The target is the ATP-cone domain of the transcriptional repressor NrdR from Yersinia enterocolitica. Its site is a mostly helical surface of mixed nonpolar and charged residues, and the binder is a 117-residue nanobody. All structures and binding outcomes here are computed, and none comes from an assay.

Target sequence: PRVIKSDDVREPFNEEKLRRGMLKALEKRPVSSDDVETAISHIKSQLRATGEREVPTKMVGNLVMEALKRLDKVAYIRFASVYRSFEDIRE

Starting nanobody: EVQLVESGGGLVQPGRSLTLSCAASGSISSSDIMGWYRQAPGKQRELVAAIVERNIVYADSVKGRFTISRDNAKNSIYLQMNSLRPEDTALYYCARLIASSTFRFYWGQGTQVTVSS

A model of the two together, with the target as the first chain:
């Protein structure tokens, strides 16, 4: 699906941007790359299940937060600390 | 309605200590993130310390000097700030992230900490 940013700008869903954001939050954490990839696949499945052609960036951020909360509490805190600027996740 | 009330800020000399307090309305869930953020003039708001369950994260600049703690009975968190430096001068915000079906951030009004001779 496409992603609608807070300024109404639309862009394609970028899996690599999502991966980079999750990996930054998980830096030096004991979480396997397999677990990260499984979480990404689950997020993609959840986005498809909405049936929407377009989803807000905030929804993607919420799904990442749910995944990190399950994967690692420290990463969850780190990601949440920048949640307000979700569209800059690529960092 | 969620409310967060900070207190404990003030003007102090370098090397001194302060304790910030934040009281939250309603019960705090163990899955909520509670934390302290700060914003100095001309800078972006940055994480200082946060806690969820038994997991704590500190900014590198405050490790060893600041300690976050939580008192669930009082629905409160605290920030013990030791060995204060002029660069710690900022408006300090209490933050709560409520984890339910959606994630909602709540912020206090902030308490000013000024570290100066």
């Amino acid at each position: 699906p496409r992603v609608i940013k807070s300024d109404d700008v639309r862009e394609p869903f970028n899996e690599e941007k999502l991966r980079r954001g999750m990996l930054k939050a998980l830096e030096k954490r004991p979480v396997s790359s397999d677990d990260v990839e499984t979480a990404i696949s689950h997020i993609k499945s959840q986005l498809r299940a909405t049936g929407e052609r377009e989803v807000p960036t905030k929804m993607v951020g919420n799904l990442v937060m749910e995944a990190l909360k399950r994967l690692d509490k420290v990463a969850y805190i780190r990601f949440a600390s920048v949640y307000r600027s979700f569209e800059d996740i690529r960092e | 309605e969620v409310q967060l009330v900070e207190s404990g800020g003030g003007l102090v000399q370098p090397g001194r200590s302060l304790t910030l307090s934040c009281a939250a309305s309603g019960s705090i869930s163990s899955s909520d993130i509670m934390g302290w953020y700060r914003q100095a003039p001309g800078k972006q708001r940055e994480l200082v310390a946060a806690i969820v369950e038994r997991n704590i994260v500190y900014a590198d600049s405050v490790k060893g000097r600041f300690t976050i703690s939580r008192d669930n009975a009082k629905n409160s968190i605290y920030l013990q700030m030791n060995s204060l430096r002029p660069e710690d001068t900022a408006l300090y915000y209490c933050a709560r992230l409520i984890a339910s079906s959606t994630f909602r951030f709540y912020w206090g009004q902030g308490t000013q900490v000024t570290v100066s001779s």

Numbering is sequential along each chain and follows no antibody scheme. Each variant carries replacements in the best nanobody so far, called the baseline.

## Variant 1: V52D

Binder Val52, in CDR2, rests against target Lys73 and Ile77. With V52D, predicted binding is far looser than the baseline's. No reliable pose emerges, but burying a carboxylate beside Ile77 plausibly costs more than the nearby lysine repays.

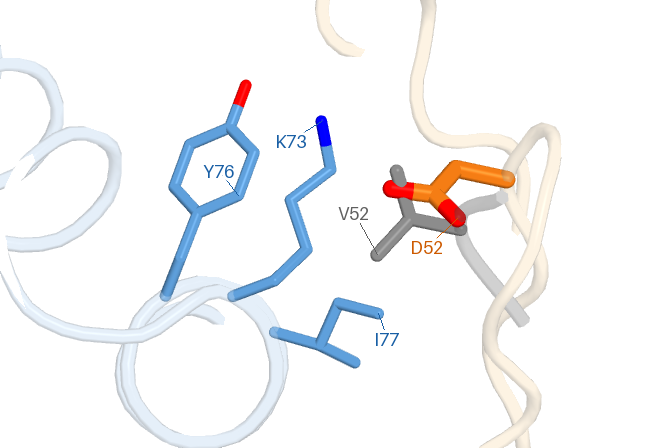
V52D near target Lys73, Tyr76 and Ile77, with the old side chain gray, the new one orange and target residues blue. Each close-up shows one of several predicted models, with close polar atoms joined by dashes; a bond that most other predictions lack is treated as absent in the text.

## Variant 2: F103E

Binder Phe103, in CDR3, lies across target Asn62, Met65, Glu66 and Tyr76. The computed binding outlook for F103E is strongly negative. The complex cannot be modelled confidently; glutamate probably sacrifices aromatic packing while bringing like charge toward Glu66.

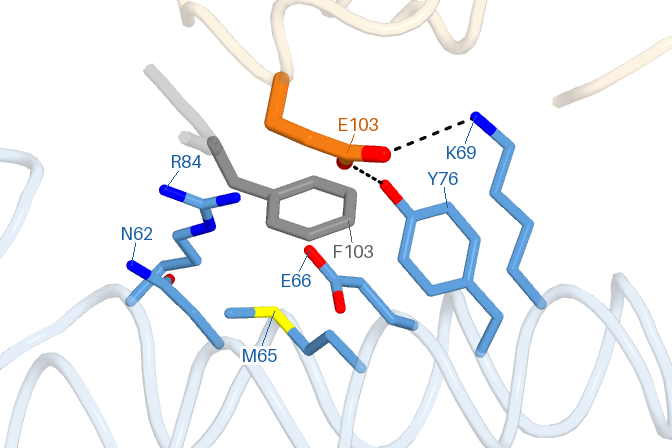
F103E with target Asn62, Met65, Glu66 and Tyr76.

## Variant 3: V57E

Binder Val57, in CDR2, touches target Val74 and Ile77. Following V57E, predicted binding is enhanced, and this variant becomes the baseline. Glu57 still meets Ile77 and now lies against target Arg78, forming a salt bridge that likely contributes to the gain. Elsewhere, binder Tyr37 hydrogen-bonds to target Ser81, which binder Leu47 no longer touches, and the backbones of binder Arg45 and Phe103 bond to target Arg84 and Tyr83, respectively.

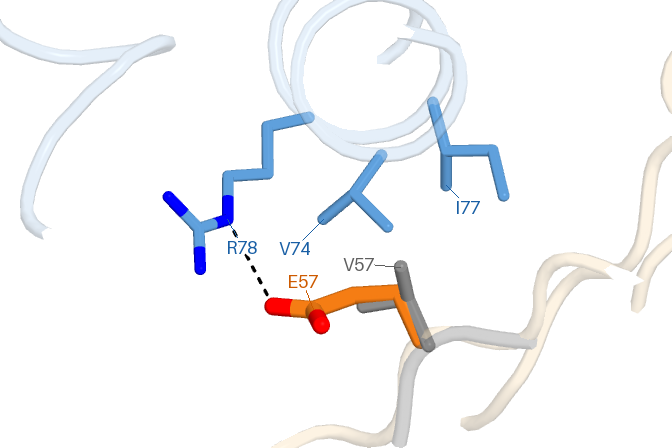
V57E with target Val74, Ile77 and Arg78.

## Variant 4: T102D

Binder Thr102, in CDR3, only grazes target Asn62. After T102D, the target is expected to be bound slightly better, and the replacement is kept. Asp102 forms a salt bridge with target Lys58 and a hydrogen bond with Asn62. Binder Phe103 loses contact with target Tyr83, which may offset part of the benefit.

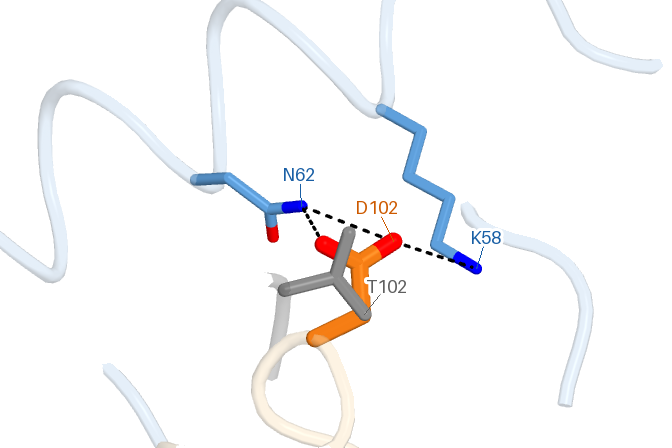
T102D with target Lys58 and Asn62.

## Variant 5: D102E

D102E lengthens the binder acid that pairs with target Lys58 and Asn62. Predicted affinity decreases, so aspartate stays. Glu102 keeps the salt bridge but loses the Asn62 hydrogen bond, and the bridge from binder Glu53 to target Lys73 also disappears. Reach appears to matter here as well as charge.

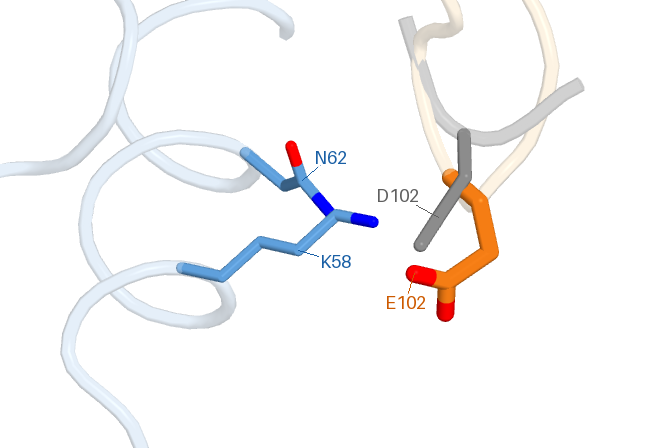
D102E with target Lys58 and Asn62.

## Variant 6: S31T/F103Y/F105W

Binder Ser31, in CDR1, hydrogen-bonds through its backbone to target Tyr76. In CDR3, Phe103 covers target Asn62, Met65, Glu66 and Tyr76, while Phe105 meets target Ala80 and Arg84. Introducing S31T/F103Y/F105W improves modelled binding, and all three replacements are carried forward.

The old contacts at these positions persist. In addition, Thr31 touches target Lys69, Tyr103 hydrogen-bonds to target Glu66 and Lys69, and Trp105 bonds to the backbone of target Ala80. Adding polar groups while preserving aromatic packing is a plausible advantage, although this variant cannot apportion the credit.

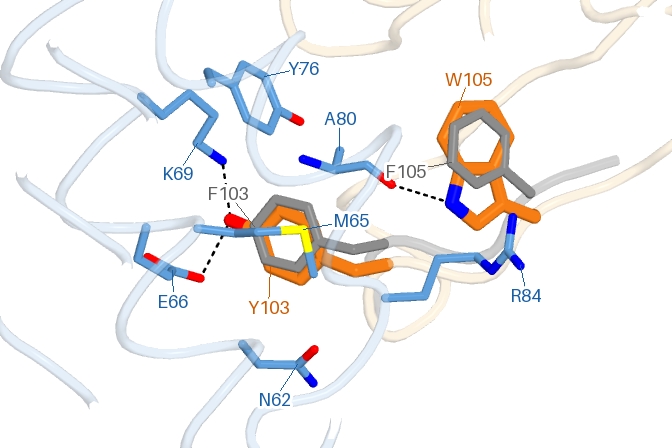
F103Y/F105W with target Glu66, Lys69, Tyr76, Ala80 and Arg84.

## Variant 7: I56M

Binder Ile56, in CDR2, has only marginal contact with target Val74 and Ile77. With I56M, the nanobody is predicted to bind more loosely than the baseline. Met56 is equally peripheral, and binder Tyr37 loses its hydrogen bond to target Ser81. The local contacts do not explain the decline.

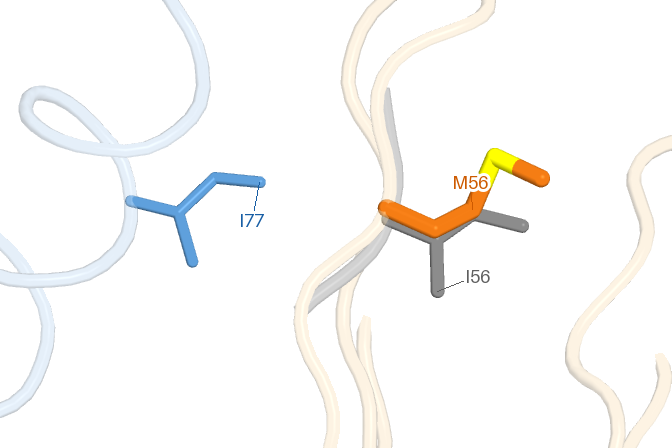
I56M with target Ile77.

## Variant 8: E57V/D102S/Y103K

Binder Glu57 pairs with target Arg78, Asp102 bonds to target Lys58 and Asn62, and Tyr103 bonds to target Glu66 and Lys69. The predicted outlook for E57V/D102S/Y103K is much worse, and no dependable pose is found. Disrupting several polar contacts and an aromatic anchor together is the likely cause.

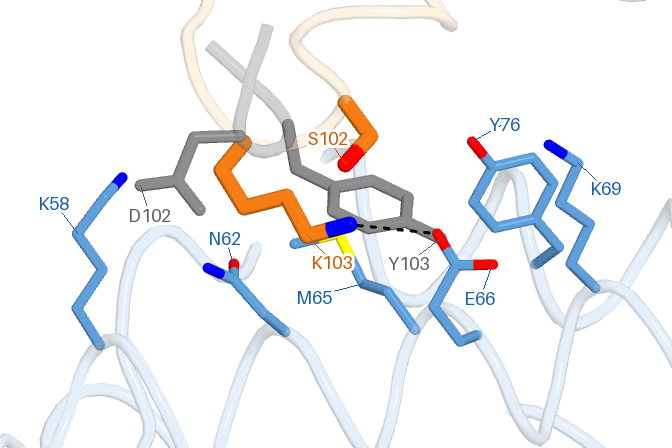
D102S/Y103K with target Lys58, Asn62, Glu66 and Lys69.

## Variant 9: Y103W

Y103W enlarges the binder ring that covers target Met65 and Tyr76 and bonds to target Glu66 and Lys69. Computed binding is reduced. Trp103 packs over the same patch but makes neither hydrogen bond, and binder Trp105 loses its bond to target Ala80. Extra ring area apparently cannot substitute for the tyrosine hydroxyl.

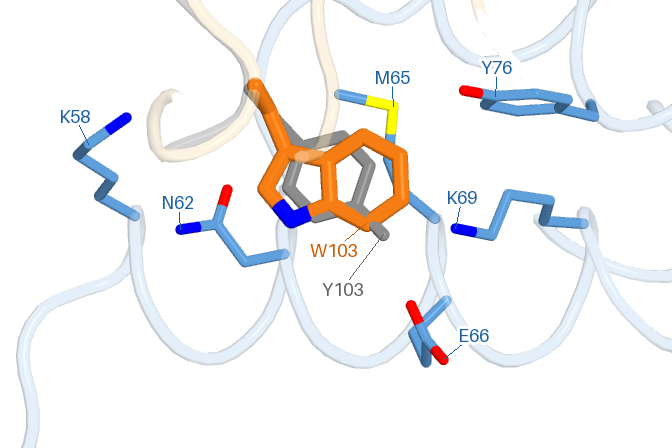
Y103W with target Met65, Glu66, Lys69 and Tyr76.

## Variant 10: E57D

Binder Glu57 lies along target Val74, Ile77 and Arg78, forming a salt bridge with the last. Following E57D, the target is expected to be bound less well than by the baseline. Asp57 retains the bridge but no longer packs against Arg78, and binder Tyr103 loses its bond to target Glu66. Glutamate's extra methylene probably allows packing and charge pairing at once.

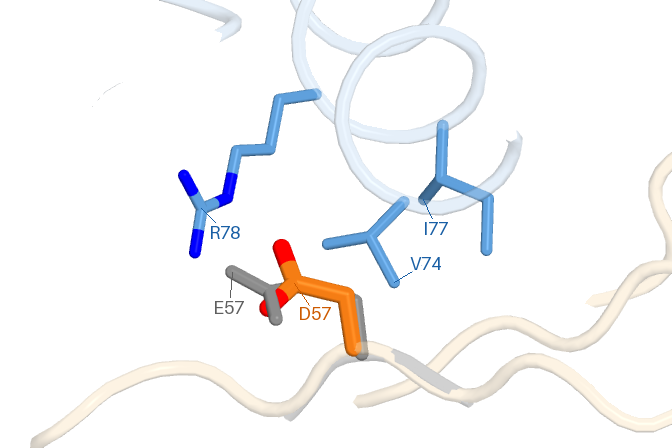
E57D with target Val74, Ile77 and Arg78.

## Variant 11: N55G/A99G/Y103F

Binder Asn55, in CDR2, contacts target Lys73. In CDR3, Ala99 brushes target Lys69 and Tyr76, and Tyr103 bonds to target Glu66 and Lys69. The N55G/A99G/Y103F variant's predicted affinity falls. Gly55 scarcely reaches the target, and Phe103 keeps its packing without the hydroxyl's bonds. New contacts, including a Gly99 backbone bond to Lys69 and a salt bridge from binder Arg104 to target Glu87, seem insufficient compensation. No single replacement can be blamed.

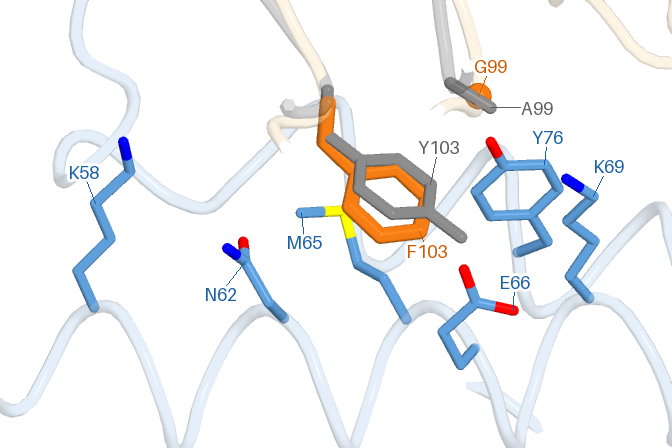
A99G/Y103F with target Glu66, Lys69 and Tyr76.

## Variant 12: W105Q

Binder Trp105 rests on target Ala80 and Arg84 and bonds to the Ala80 backbone. W105Q brings a large decline in modelled binding. Gln105 hydrogen-bonds to Arg84 but gives up the ring's contacts. Binder Thr31, Ile33 and Tyr37 also lose interactions, suggesting that the ring helps seat the wider interface.

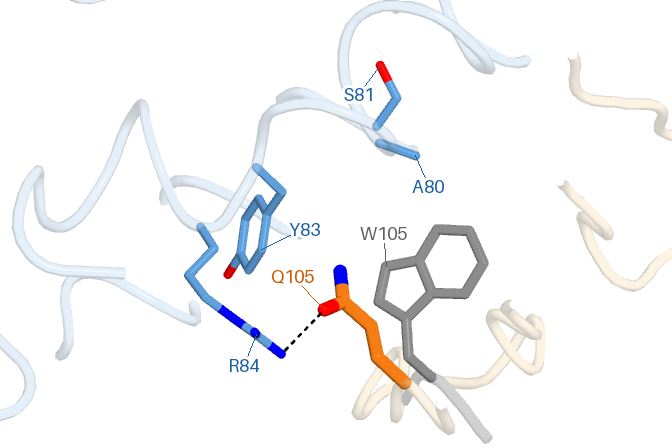
W105Q with target Ala80, Ser81, Tyr83 and Arg84.

## Variant 13: W105D

W105D puts a small acid in place of the same binder ring over target Ala80 and Arg84. Binding is predicted to be looser than the baseline's. Asp105 forms a salt bridge with Arg84, which may explain why the penalty is milder than with glutamine, but it does not restore the packing.

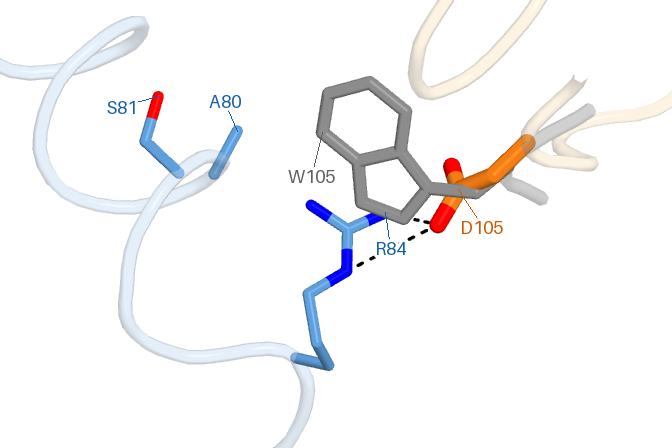
W105D with target Ala80, Ser81 and Arg84.

## Variant 14: Y103K

Binder Tyr103 bonds to both target Glu66 and Lys69. For Y103K alone, the computed outlook is negative. Lys103 forms a salt bridge with Glu66, but sits near the like charge of Lys69 and loses contact with target Tyr76. A neutral aromatic residue seems to suit this mixed patch better than either charge.

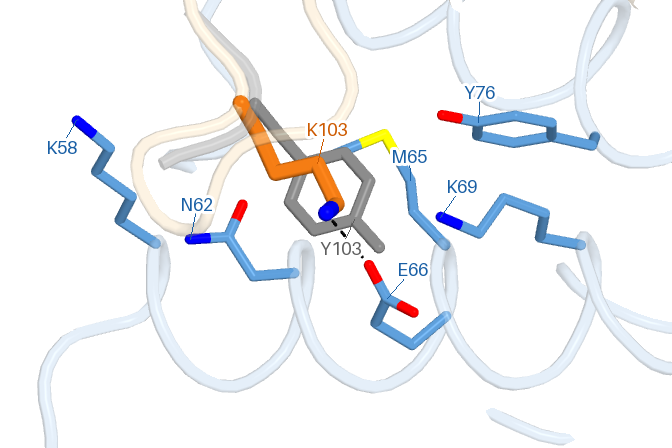
Y103K with target Met65, Glu66, Lys69 and Tyr76.

## Variant 15: V52F/D102S/Y103F

Binder Val52 contacts target Lys73, Tyr76 and Ile77, Asp102 bonds to target Lys58 and Asn62, and Tyr103 bonds to target Glu66 and Lys69. Following V52F/D102S/Y103F, predicted binding is reduced. Phe52 additionally reaches Lys69, and Ser102 hydrogen-bonds to Lys58 and Asn62. However, Phe103 lacks the hydroxyl's bonds, and binder Glu53 loses its bridge to Lys73. These losses may outweigh the gains, though the individual effects are unresolved.

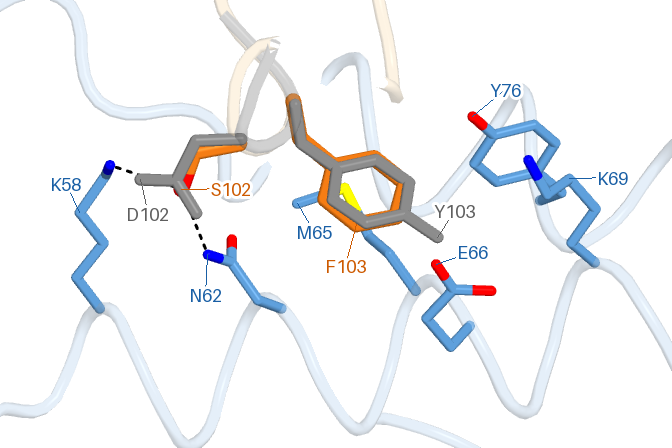
D102S/Y103F with target Lys58, Asn62, Glu66 and Lys69.

## The resulting design

The best design carries S31T/V57E/T102D/F103Y/F105W and is the baseline established by variant 6. It is predicted to bind far better than the starting nanobody, with moderate confidence in the modelled interface.

Final nanobody: EVQLVESGGGLVQPGRSLTLSCAASGSISSTDIMGWYRQAPGKQRELVAAIVERNIEYADSVKGRFTISRDNAKNSIYLQMNSLRPEDTALYYCARLIASSDYRWYWGQGTQVTVSS

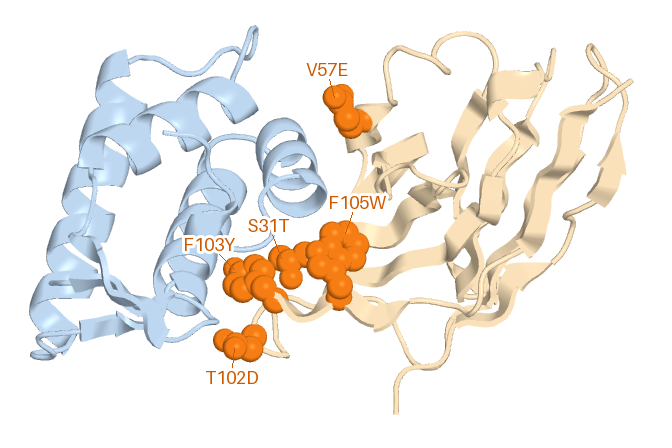
The final complex, with the target pale blue, the binder pale orange and side chains that differ from the start as orange spheres.

The predictions favor two CDR3 aromatic residues that both pack and hydrogen-bond: tyrosine at binder position 103, covering target Met65 and Tyr76 while engaging Glu66 and Lys69, and tryptophan at 105, over target Ala80 and Arg84. They also favor acids of particular lengths, glutamate at 57 for target Arg78 and, more modestly, aspartate at 102 for target Lys58 and Asn62. Binder Ile33, Val52 and Leu97 provide nonpolar cover around target Tyr76 and Ile77, supported by polar contacts from binder Thr31, Tyr37 and Glu53.

The predictions disfavor aspartate at binder position 52, methionine at 56, either charge or a larger ring at 103, small polar residues at 105, and exchanging one acid for the other at 57 or 102. On this surface, a new salt bridge is not expected to repay the loss of aromatic packing.